# Side-chain chemistry at a minibinder interface with carbon monoxide dehydrogenase subunit G

A surface that mixes hydrocarbon, positive charge and exposed backbone makes conflicting demands on a binder, which must cover the apolar parts without depriving polar groups of partners. The site studied here, on carbon monoxide dehydrogenase subunit G from Thermogymnomonas acidicola, posed this problem to a three-helix minibinder of 69 residues. All structures and binding outcomes below came from computation, and none from experiment.

Target sequence: MPPEKVYSFLTDPEKLASVVPDKEGQSVSGDGSLNLTVKVGISFIKGTFNVNVKVSDSKPGESVTITGAGSGKGGAVDFTVNCRIAQEGGGSRVDWDVDLNIRGTIATMGARMIQGQAKKYIDQMIGDMKKSLEVAS

Starting binder: SRRFIELQARDIFAAISRLQRINKGKDPVIARALRDIRSRLEEAIRRGELTQDVIDELIDDLFTVAINN

The two are predicted to dock like this:
């Protein structure tokens, strides 16, 4: 996958939404930001986590900064994901880092635990993006 | 690593205890969920079956409990 395809995916709200797990709903605002509703739950406890995501900075084919916030009854998280895209052999390498600001009752779980889980989800979404790009090509 | 798995288990126990204090005398469904998560973690440790997959599942369940609190 060339870096331009990765960049296009990360900056397209509908494509980005396609790799978010357990999504109940999505919409794109007039300013291009993506709104998501994610269902969370175990068998007898259900809830929703509302997420707003936008591209806050970008360099075509090179980098994307994605910012947003997620909120539920028990708290909120602000996040910034910095993605860097480079050609690697016949494909692309995506390096990323994430900054979180965690508030409310979910903060009592501890920042280390929430950061670890966030990094796992982002890594999974990047992997799903790469699979989607391989099939579409 | 085994050390990283053990660190995460400690974090989960600590988070359960904190959420139990916040929920004390309040929502019995949340109290039951917290007891269930603790029991599953304790059982996995006892059986020598504490894997990263089990840890991840328990963290997801704990997040669900926390966000409903």
């Amino acid at each position: 996958m060339p870096p331009e395809k990765v960049y296009s995916f990360l900056t397209d709200p509908e494509k980005l939404a396609s790799v978010v797990p357990d999504k109940e709903g999505q919409s794109v605002s007039g300013d291009g930001s993506l709104n998501l509703t994610v269902k969370v739950g175990i068998s007898f406890i259900k809830g929703t986590f509302n997420v707003n995501v936008k591209v806050s900075d970008s360099k075509p084919g090179e980098s994307v900064t994605i910012t947003g916030a997620g909120s539920g009854k028990g708290g909120a998280v602000d996040f910034t994901v910095n993605c860097r895209i480079a050609q690697e052999g016949g494909g692309s390498r995506v390096d990323w880092d994430v900054d979180l600001n965690i508030r409310g009752t979910i903060a009592t779980m501890g920042a280390r635990m929430i950061q670890g889980q966030a990094k796992k989800y982002i890594d999974q979404m990047i992997g799903d993006m790469k699979k989607s790009l391989e099939v579409a090509s | 690593s085994r050390r990283f798995i053990e660190l995460q288990a400690r974090d989960i126990f600590a988070a359960i205890s904190r959420l139990q204090r916040i929920n004390k005398g309040k929502d019995p469904v949340i109290a039951r969920a917290l007891r269930d998560i603790r029991s599953r973690l304790e059982e996995a440790i006892r059986r020598g079956e504490l894997t990263q997959d089990v840890i991840d599942e328990l963290i997801d369940d704990l997040f669900t409990v926390a966000i409903n609190n």

One side of the target site was helical, carrying I106, M109, M113 and the basic R112 and K120. The other consisted of strands and loops bearing V40, I42, F44, I45, F49 and G74. A script chose the substitutions, and each variant was made from and compared with the best design up to that point, called the template.

## The third helix

The binder was altered by D56E, and its predicted grip on the target stayed about as it was. D56 had formed a salt bridge with target K120. The longer glutamate only packed against that lysine, while binder D60 took up the bridge, which may explain why the change cost so little. The starting design remained the template.

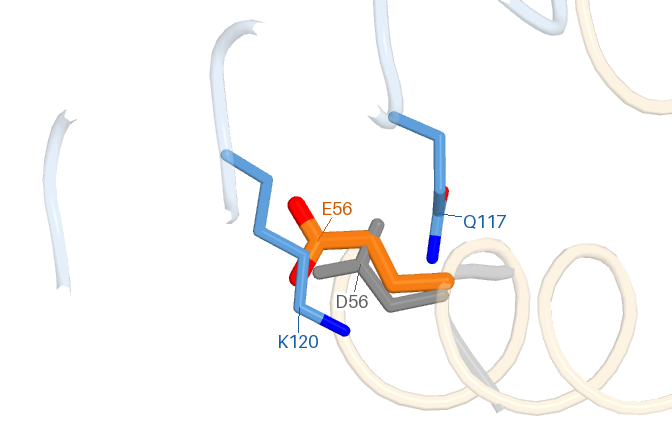
D56E beside target Q117 and K120, with the old side chain in gray, the new one in orange and target residues in blue. Only one of the repeated predictions is pictured each time, with dashes for its possible hydrogen bonds; the description keeps to bonds found in a majority of the models.

N68Y, near the end of the same helix, left predicted binding essentially unchanged. Asparagine and tyrosine both rested on target I45, so the larger ring found no new partner. It was not retained.

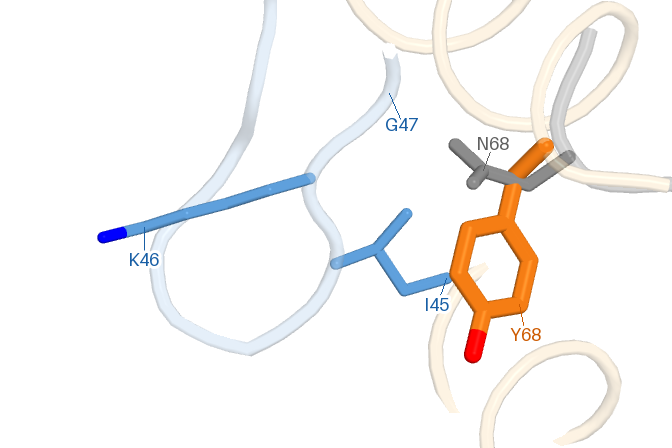
N68Y with target I45, K46 and G47.

Following F63H, the modelled complex was far less stable, and no reliable binding arrangement emerged. F63 had lain against target F49, I106 and M109. Histidine is also aromatic, but its ring nitrogens need hydrogen-bond partners, which these apolar side chains were unlikely to supply.

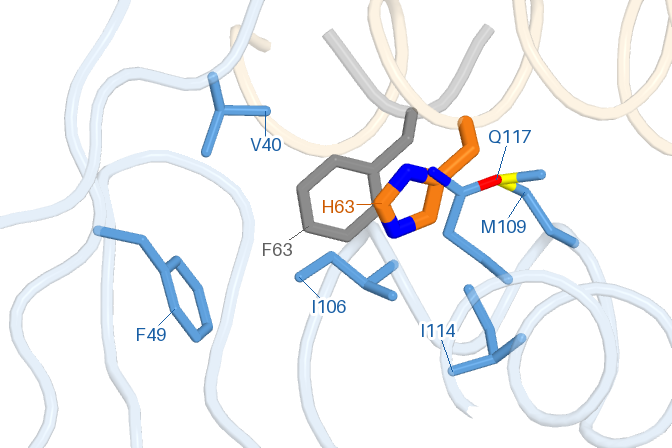
F63H with target V40, F49, I106, M109, I114 and Q117.

Next to the template, the I67F variant was predicted to bind better. Phenylalanine kept the isoleucine's contacts with target V40, F49 and I106, along with the main-chain hydrogen bond to target G74. The differences lay elsewhere: binder F63 now reached target M113 and I114, and binder D11 touched M113, although a few other contacts lapsed. The flat ring may have seated the helix more favorably. This variant became the template.

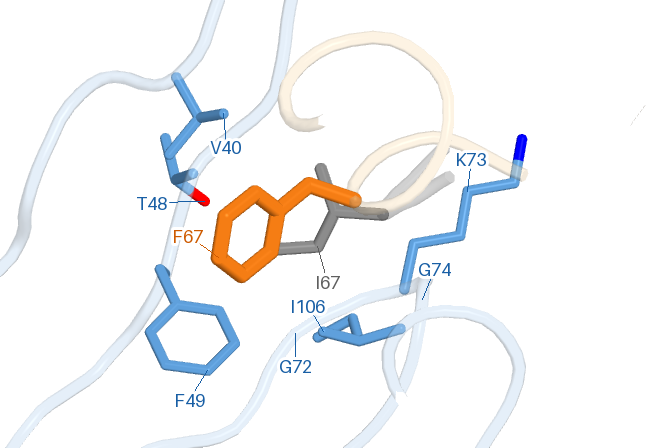
I67F with target V40, T48, F49, G72, K73, G74 and I106.

With N68R in place, the binder appeared in the models to fall far short of the template. In this new background, N68 hydrogen-bonded to the backbone of target V40 and G47. Arginine kept only the packing on target I45, suggesting that a short amide suited those backbone groups better than a long cation. The neutral tyrosine result had come from a template that lacked these bonds.

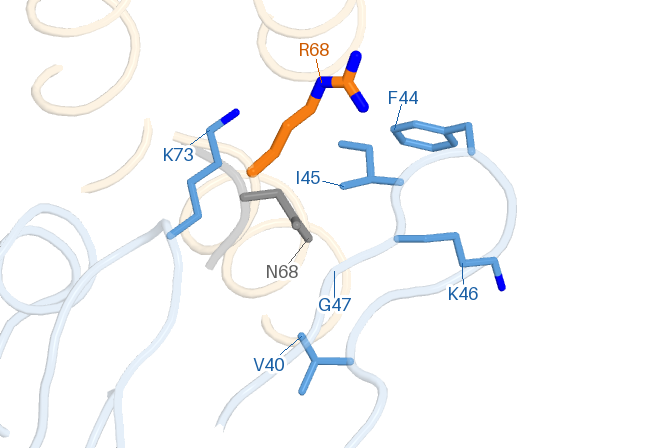
N68R with target V40, F44, I45, K46, G47 and K73.

The combination L7A/F63W/F67V loosened the predicted grip. Alanine in the first helix lost the leucine's contact with target R112. W63 lay on target F49, I106 and M109, whereas F63 had engaged M109, M113, I114 and Q117. V67 kept the partners of the ring it replaced and added a backbone bond to target K73, but binder N68 lost its bond to target G47. No single substitution could be blamed, and none was kept.

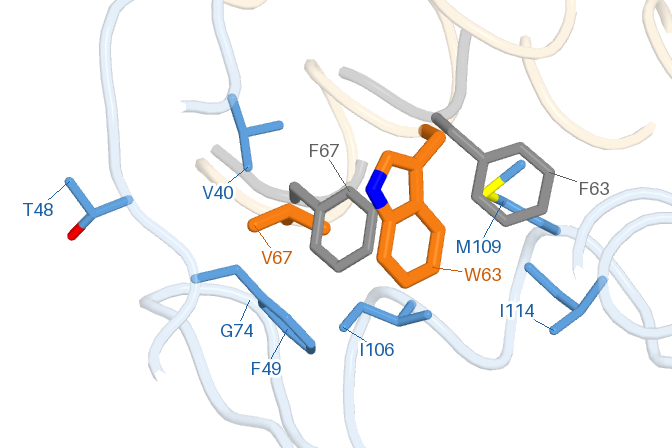
F67V and F63W with target V40, T48, F49, G74, I106, M109 and I114.

V65T made little difference to computed binding. Valine had only grazed target I45, and the similarly shaped threonine packed against it. A hydroxyl was apparently tolerable at this marginal position, but the template kept valine.

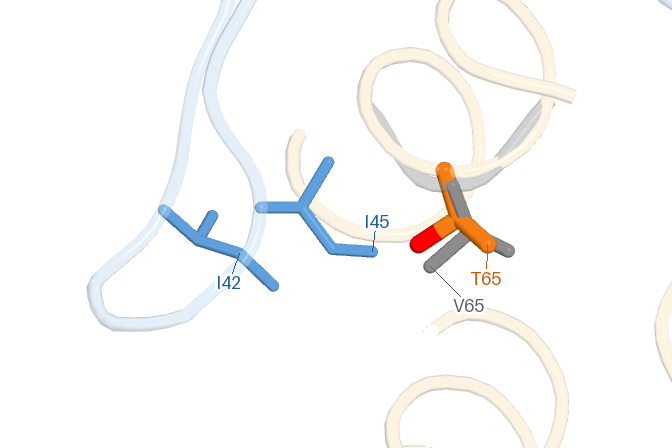
V65T with target I42 and I45.

## The first and second helices

Following L7M/D11A/R18H, the complex was predicted to be much less stable, with no dependable placement of the binder. In the template, L7 packed on target R112, D11 formed a salt bridge with it, and R18 hydrogen-bonded to the backbone of target T108. Alanine cannot pair with a charge and histidine lacks arginine's reach, so lost polar contacts were a plausible cause, though the substitutions were not separated.

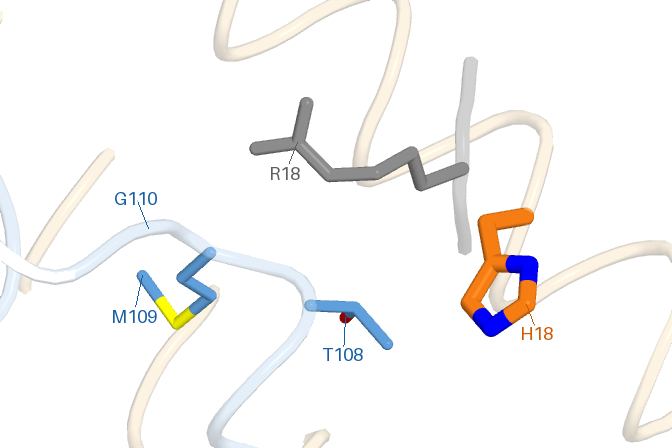
R18H with target T108, M109 and G110.

Relative to the template, L7Q/I12M/V29R bound better in the models. Glutamine preserved the packing on target R112, and the flexible M12 settled against target M113, which isoleucine had scarcely reached. In the second helix, R29 only brushed target F44 and I45, where valine had packed on F44, but binder R32 regained contact with that ring. Closer methionine packing could have helped, yet the gain belonged to the set, which was carried forward whole.

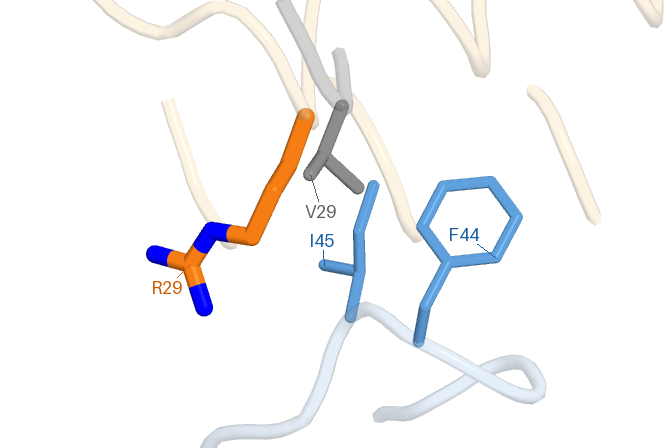
V29R with target F44 and I45.

## The binder's C-terminal turn

With N68Q in place, the binder was predicted to underperform the template. Glutamine offered the same amide one methylene farther out and still packed on target I45, but the bonds to the backbone of target V40 and G47 disappeared. Binder F67 also lost contact with V40. The position of the amide seemed to matter as well as its chemistry.

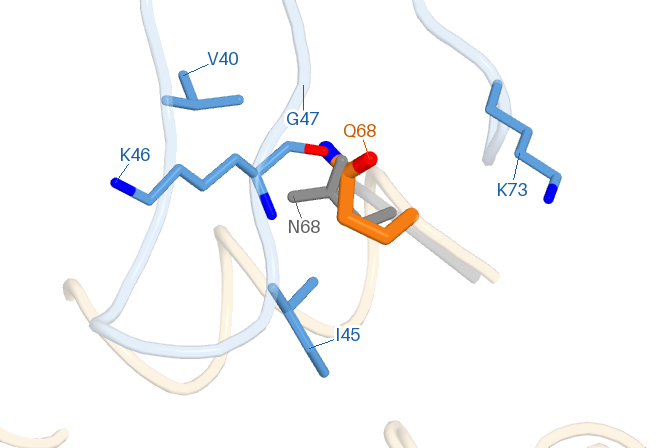
N68Q with target V40, I45, K46, G47 and K73.

When the binder was altered by A66G, its modelled grip weakened severely and no credible complex was obtained. The alanine methyl had packed on target M109. Glycine removed that group and favors helices less, so both packing and helical order may have suffered.

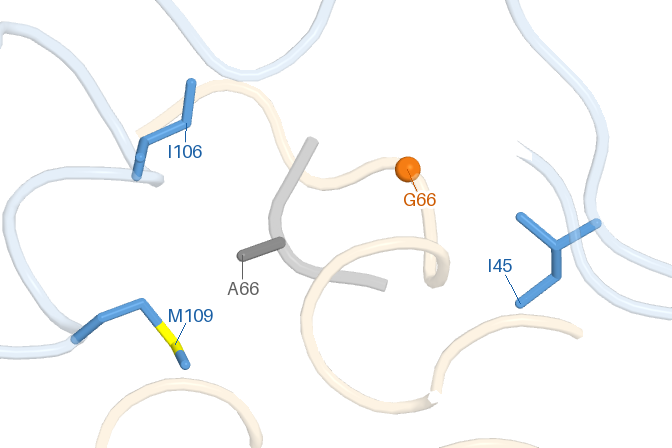
A66G laid onto the earlier design's pose, with target I45, I106 and M109.

What F67Y did was reduce predicted binding. Tyrosine gained hydrogen bonds to the backbone of target T48 and K73 and stayed on V40 and F49, but it left I106 and gave up the main-chain bond to G74. Binder N68 lost its bonds to the target backbone too. Satisfying the hydroxyl probably shifted this end of the helix at a net cost.

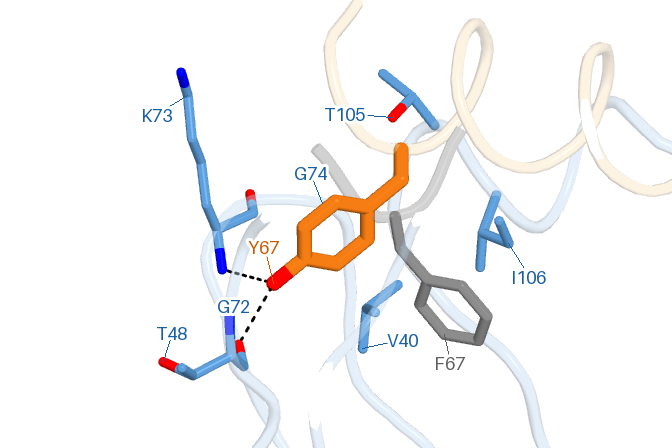
F67Y with target V40, T48, G72, K73, G74, T105 and I106.

Following N68S, the computed complex was less stable. Serine made only glancing contact with target I45 and K73 and did not reproduce the asparagine's hydrogen bonds, while binder F67 again lost target V40. A shorter side chain thus seemed no more able than a longer one to span target V40 and G47.

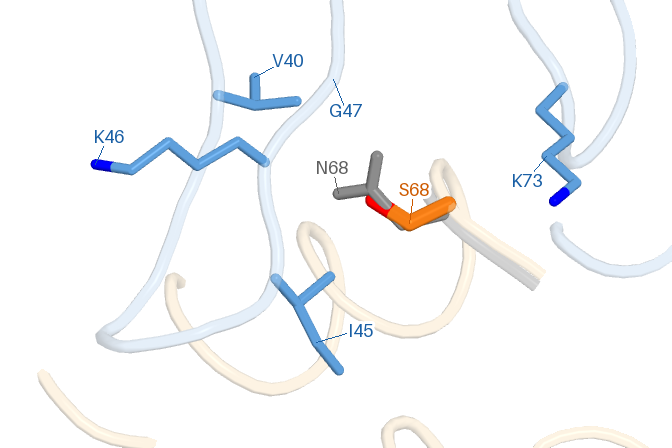
N68S with target V40, I45, K46, G47 and K73.

Compared with the template, the F67N variant was predicted to bind far worse. Asparagine held no consistent contact with the target, and binder F63 slipped from target M113 and I114. New contacts from binder R18 and L19 did not compensate. A small polar amide was presumably a poor occupant of the space between target V40, F49 and I106.

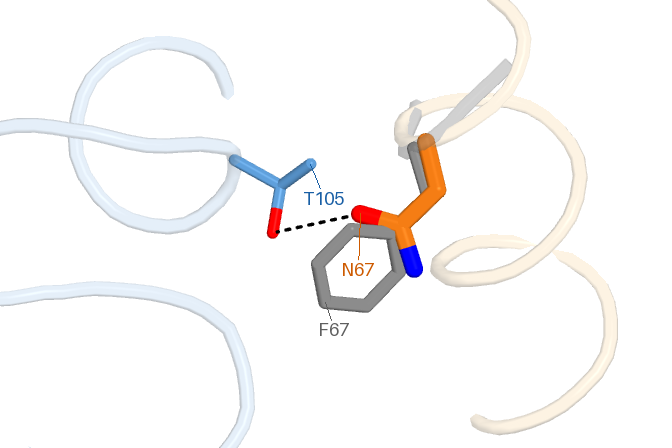
F67N with the old binder laid onto the new pose, showing target T105.

## The target's helical face and adjoining strands

With D11G/R18E/F67R in place, the binder appeared to fall well below the template in the calculations, which gave no convincing pose. The set removed the acid paired with target R112, reversed the charge that met the backbone of target T108, and put a cation where a ring had packed on target V40, F49 and I106. Any of these could have been damaging.

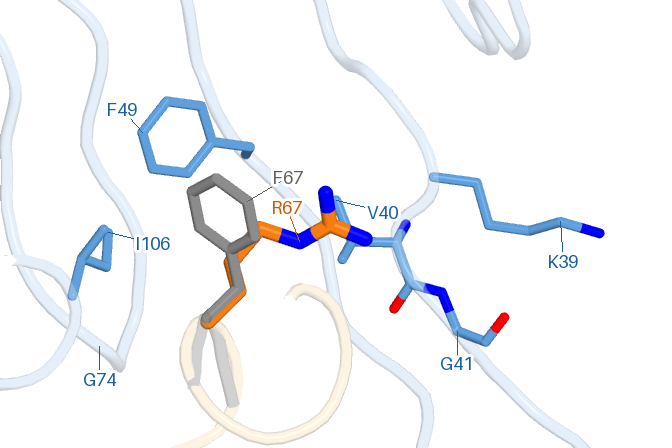
F67R laid onto the earlier design's pose, with target K39, V40, G41, F49, G74 and I106.

The binder was next altered by F63D. Its predicted grip was greatly loosened, and its position on the target became uncertain. F63 had packed on target M109, M113, I114 and Q117, a largely apolar patch where a carboxylate would lose water without gaining a countercharge. As with histidine, polarity here seemed costly.

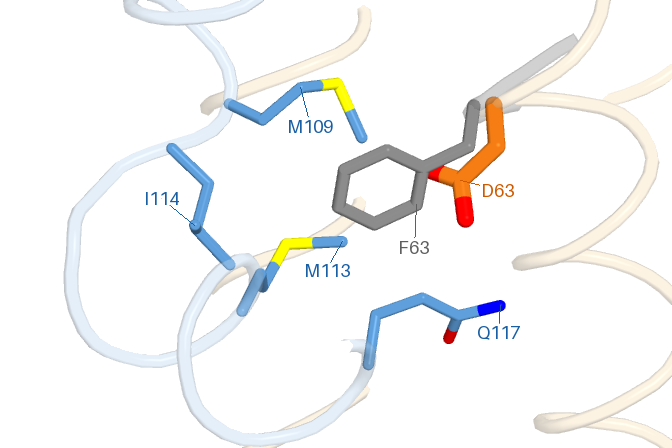
F63D laid onto the earlier design's pose, with target M109, M113, I114 and Q117.

R18K/L19E/A33L sharply reduced predicted binding and left no trustworthy model of the complex. R18 had bonded to the backbone of target T108, L19 had lightly touched T105, T108 and M109, and A33 had packed on target F44. Lysine has fewer hydrogen-bond donors than arginine, glutamate brought charge near a methionine, and leucine may have crowded F44. Their separate effects remained unknown.

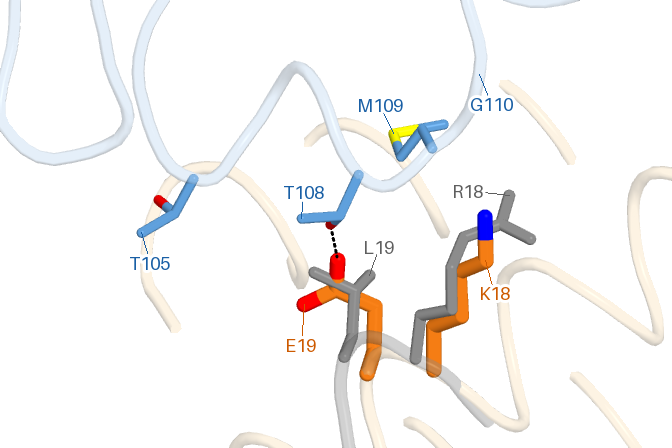
R18K and L19E with target T105, T108, M109 and G110.

Following T64G, the complex was predicted to be more stable. Threonine had packed on target V40, G41 and I42, whereas glycine merely skimmed G41 and I42. Meanwhile binder V65 gained packing on I42, R29 on target I45, and N69 a backbone hydrogen bond to target T105, although R32 left target F44. Removing a branched side chain may have let the helix settle against the strand. The variant became the template.

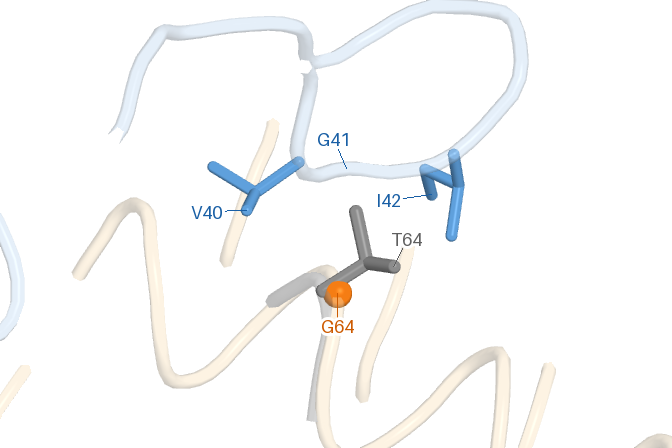
T64G with target V40, G41 and I42.

Next to this template, the F67I variant bound far worse in the models. The restored isoleucine kept the ring's partners and even added packing on target G72, G74 and G75, so local contacts did not explain the loss. However, binder D11 and F63 both lost target M113, reversing gains seen with I67F and again suggesting that position 67 influenced the seating of the whole binder. Phenylalanine was retained.

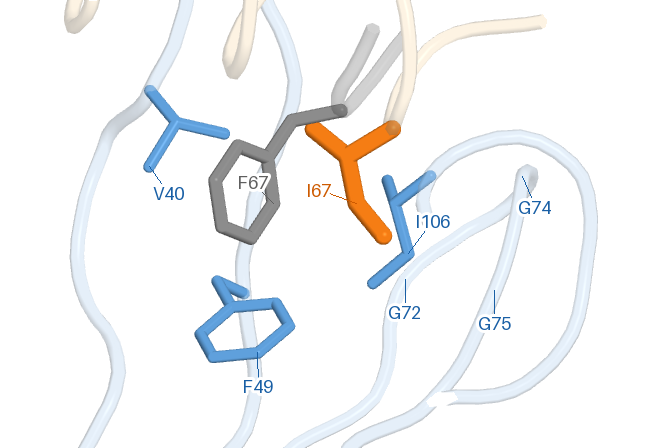
F67I with target V40, F49, G72, G74, G75 and I106.

## The interface as a whole

The best design carried L7Q/I12M/V29R/T64G/I67F. It was predicted to bind far better than the starting binder, and its interface was modelled with confidence.

Final binder: SRRFIEQQARDMFAAISRLQRINKGKDPRIARALRDIRSRLEEAIRRGELTQDVIDELIDDLFGVAFNN

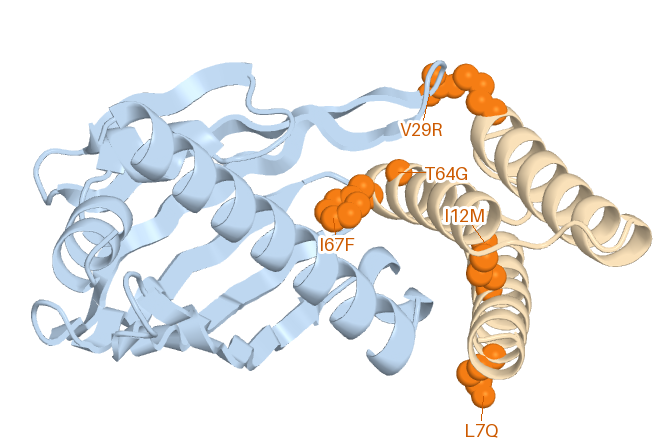
The whole final complex, with the target in pale blue, the binder in pale orange and side chains that differ from the start as orange spheres.

The predictions favored an interface carried by the binder's third helix, with phenylalanine at 63 against target M109, M113 and I114, and another at 67 against target V40, F49 and I106. Around these rings they favored alanine at 66 on target M109, glycine at 64 beside the target strand, and asparagine at 68 to meet the backbone of target V40 and G47. Binder D11, M12 and R18 added contacts with target R112, M113 and T108, respectively, although they were varied only in combinations. Positions 56 and 65 tolerated conservative changes.

The models disfavored polar or charged residues at binder positions 63 and 67, isoleucine or tyrosine in place of F67, glycine at 66, and a longer or shorter side chain at 68 once F67 was present. Additional contacts at one residue were no guarantee of stronger predicted binding when its neighbors lost theirs.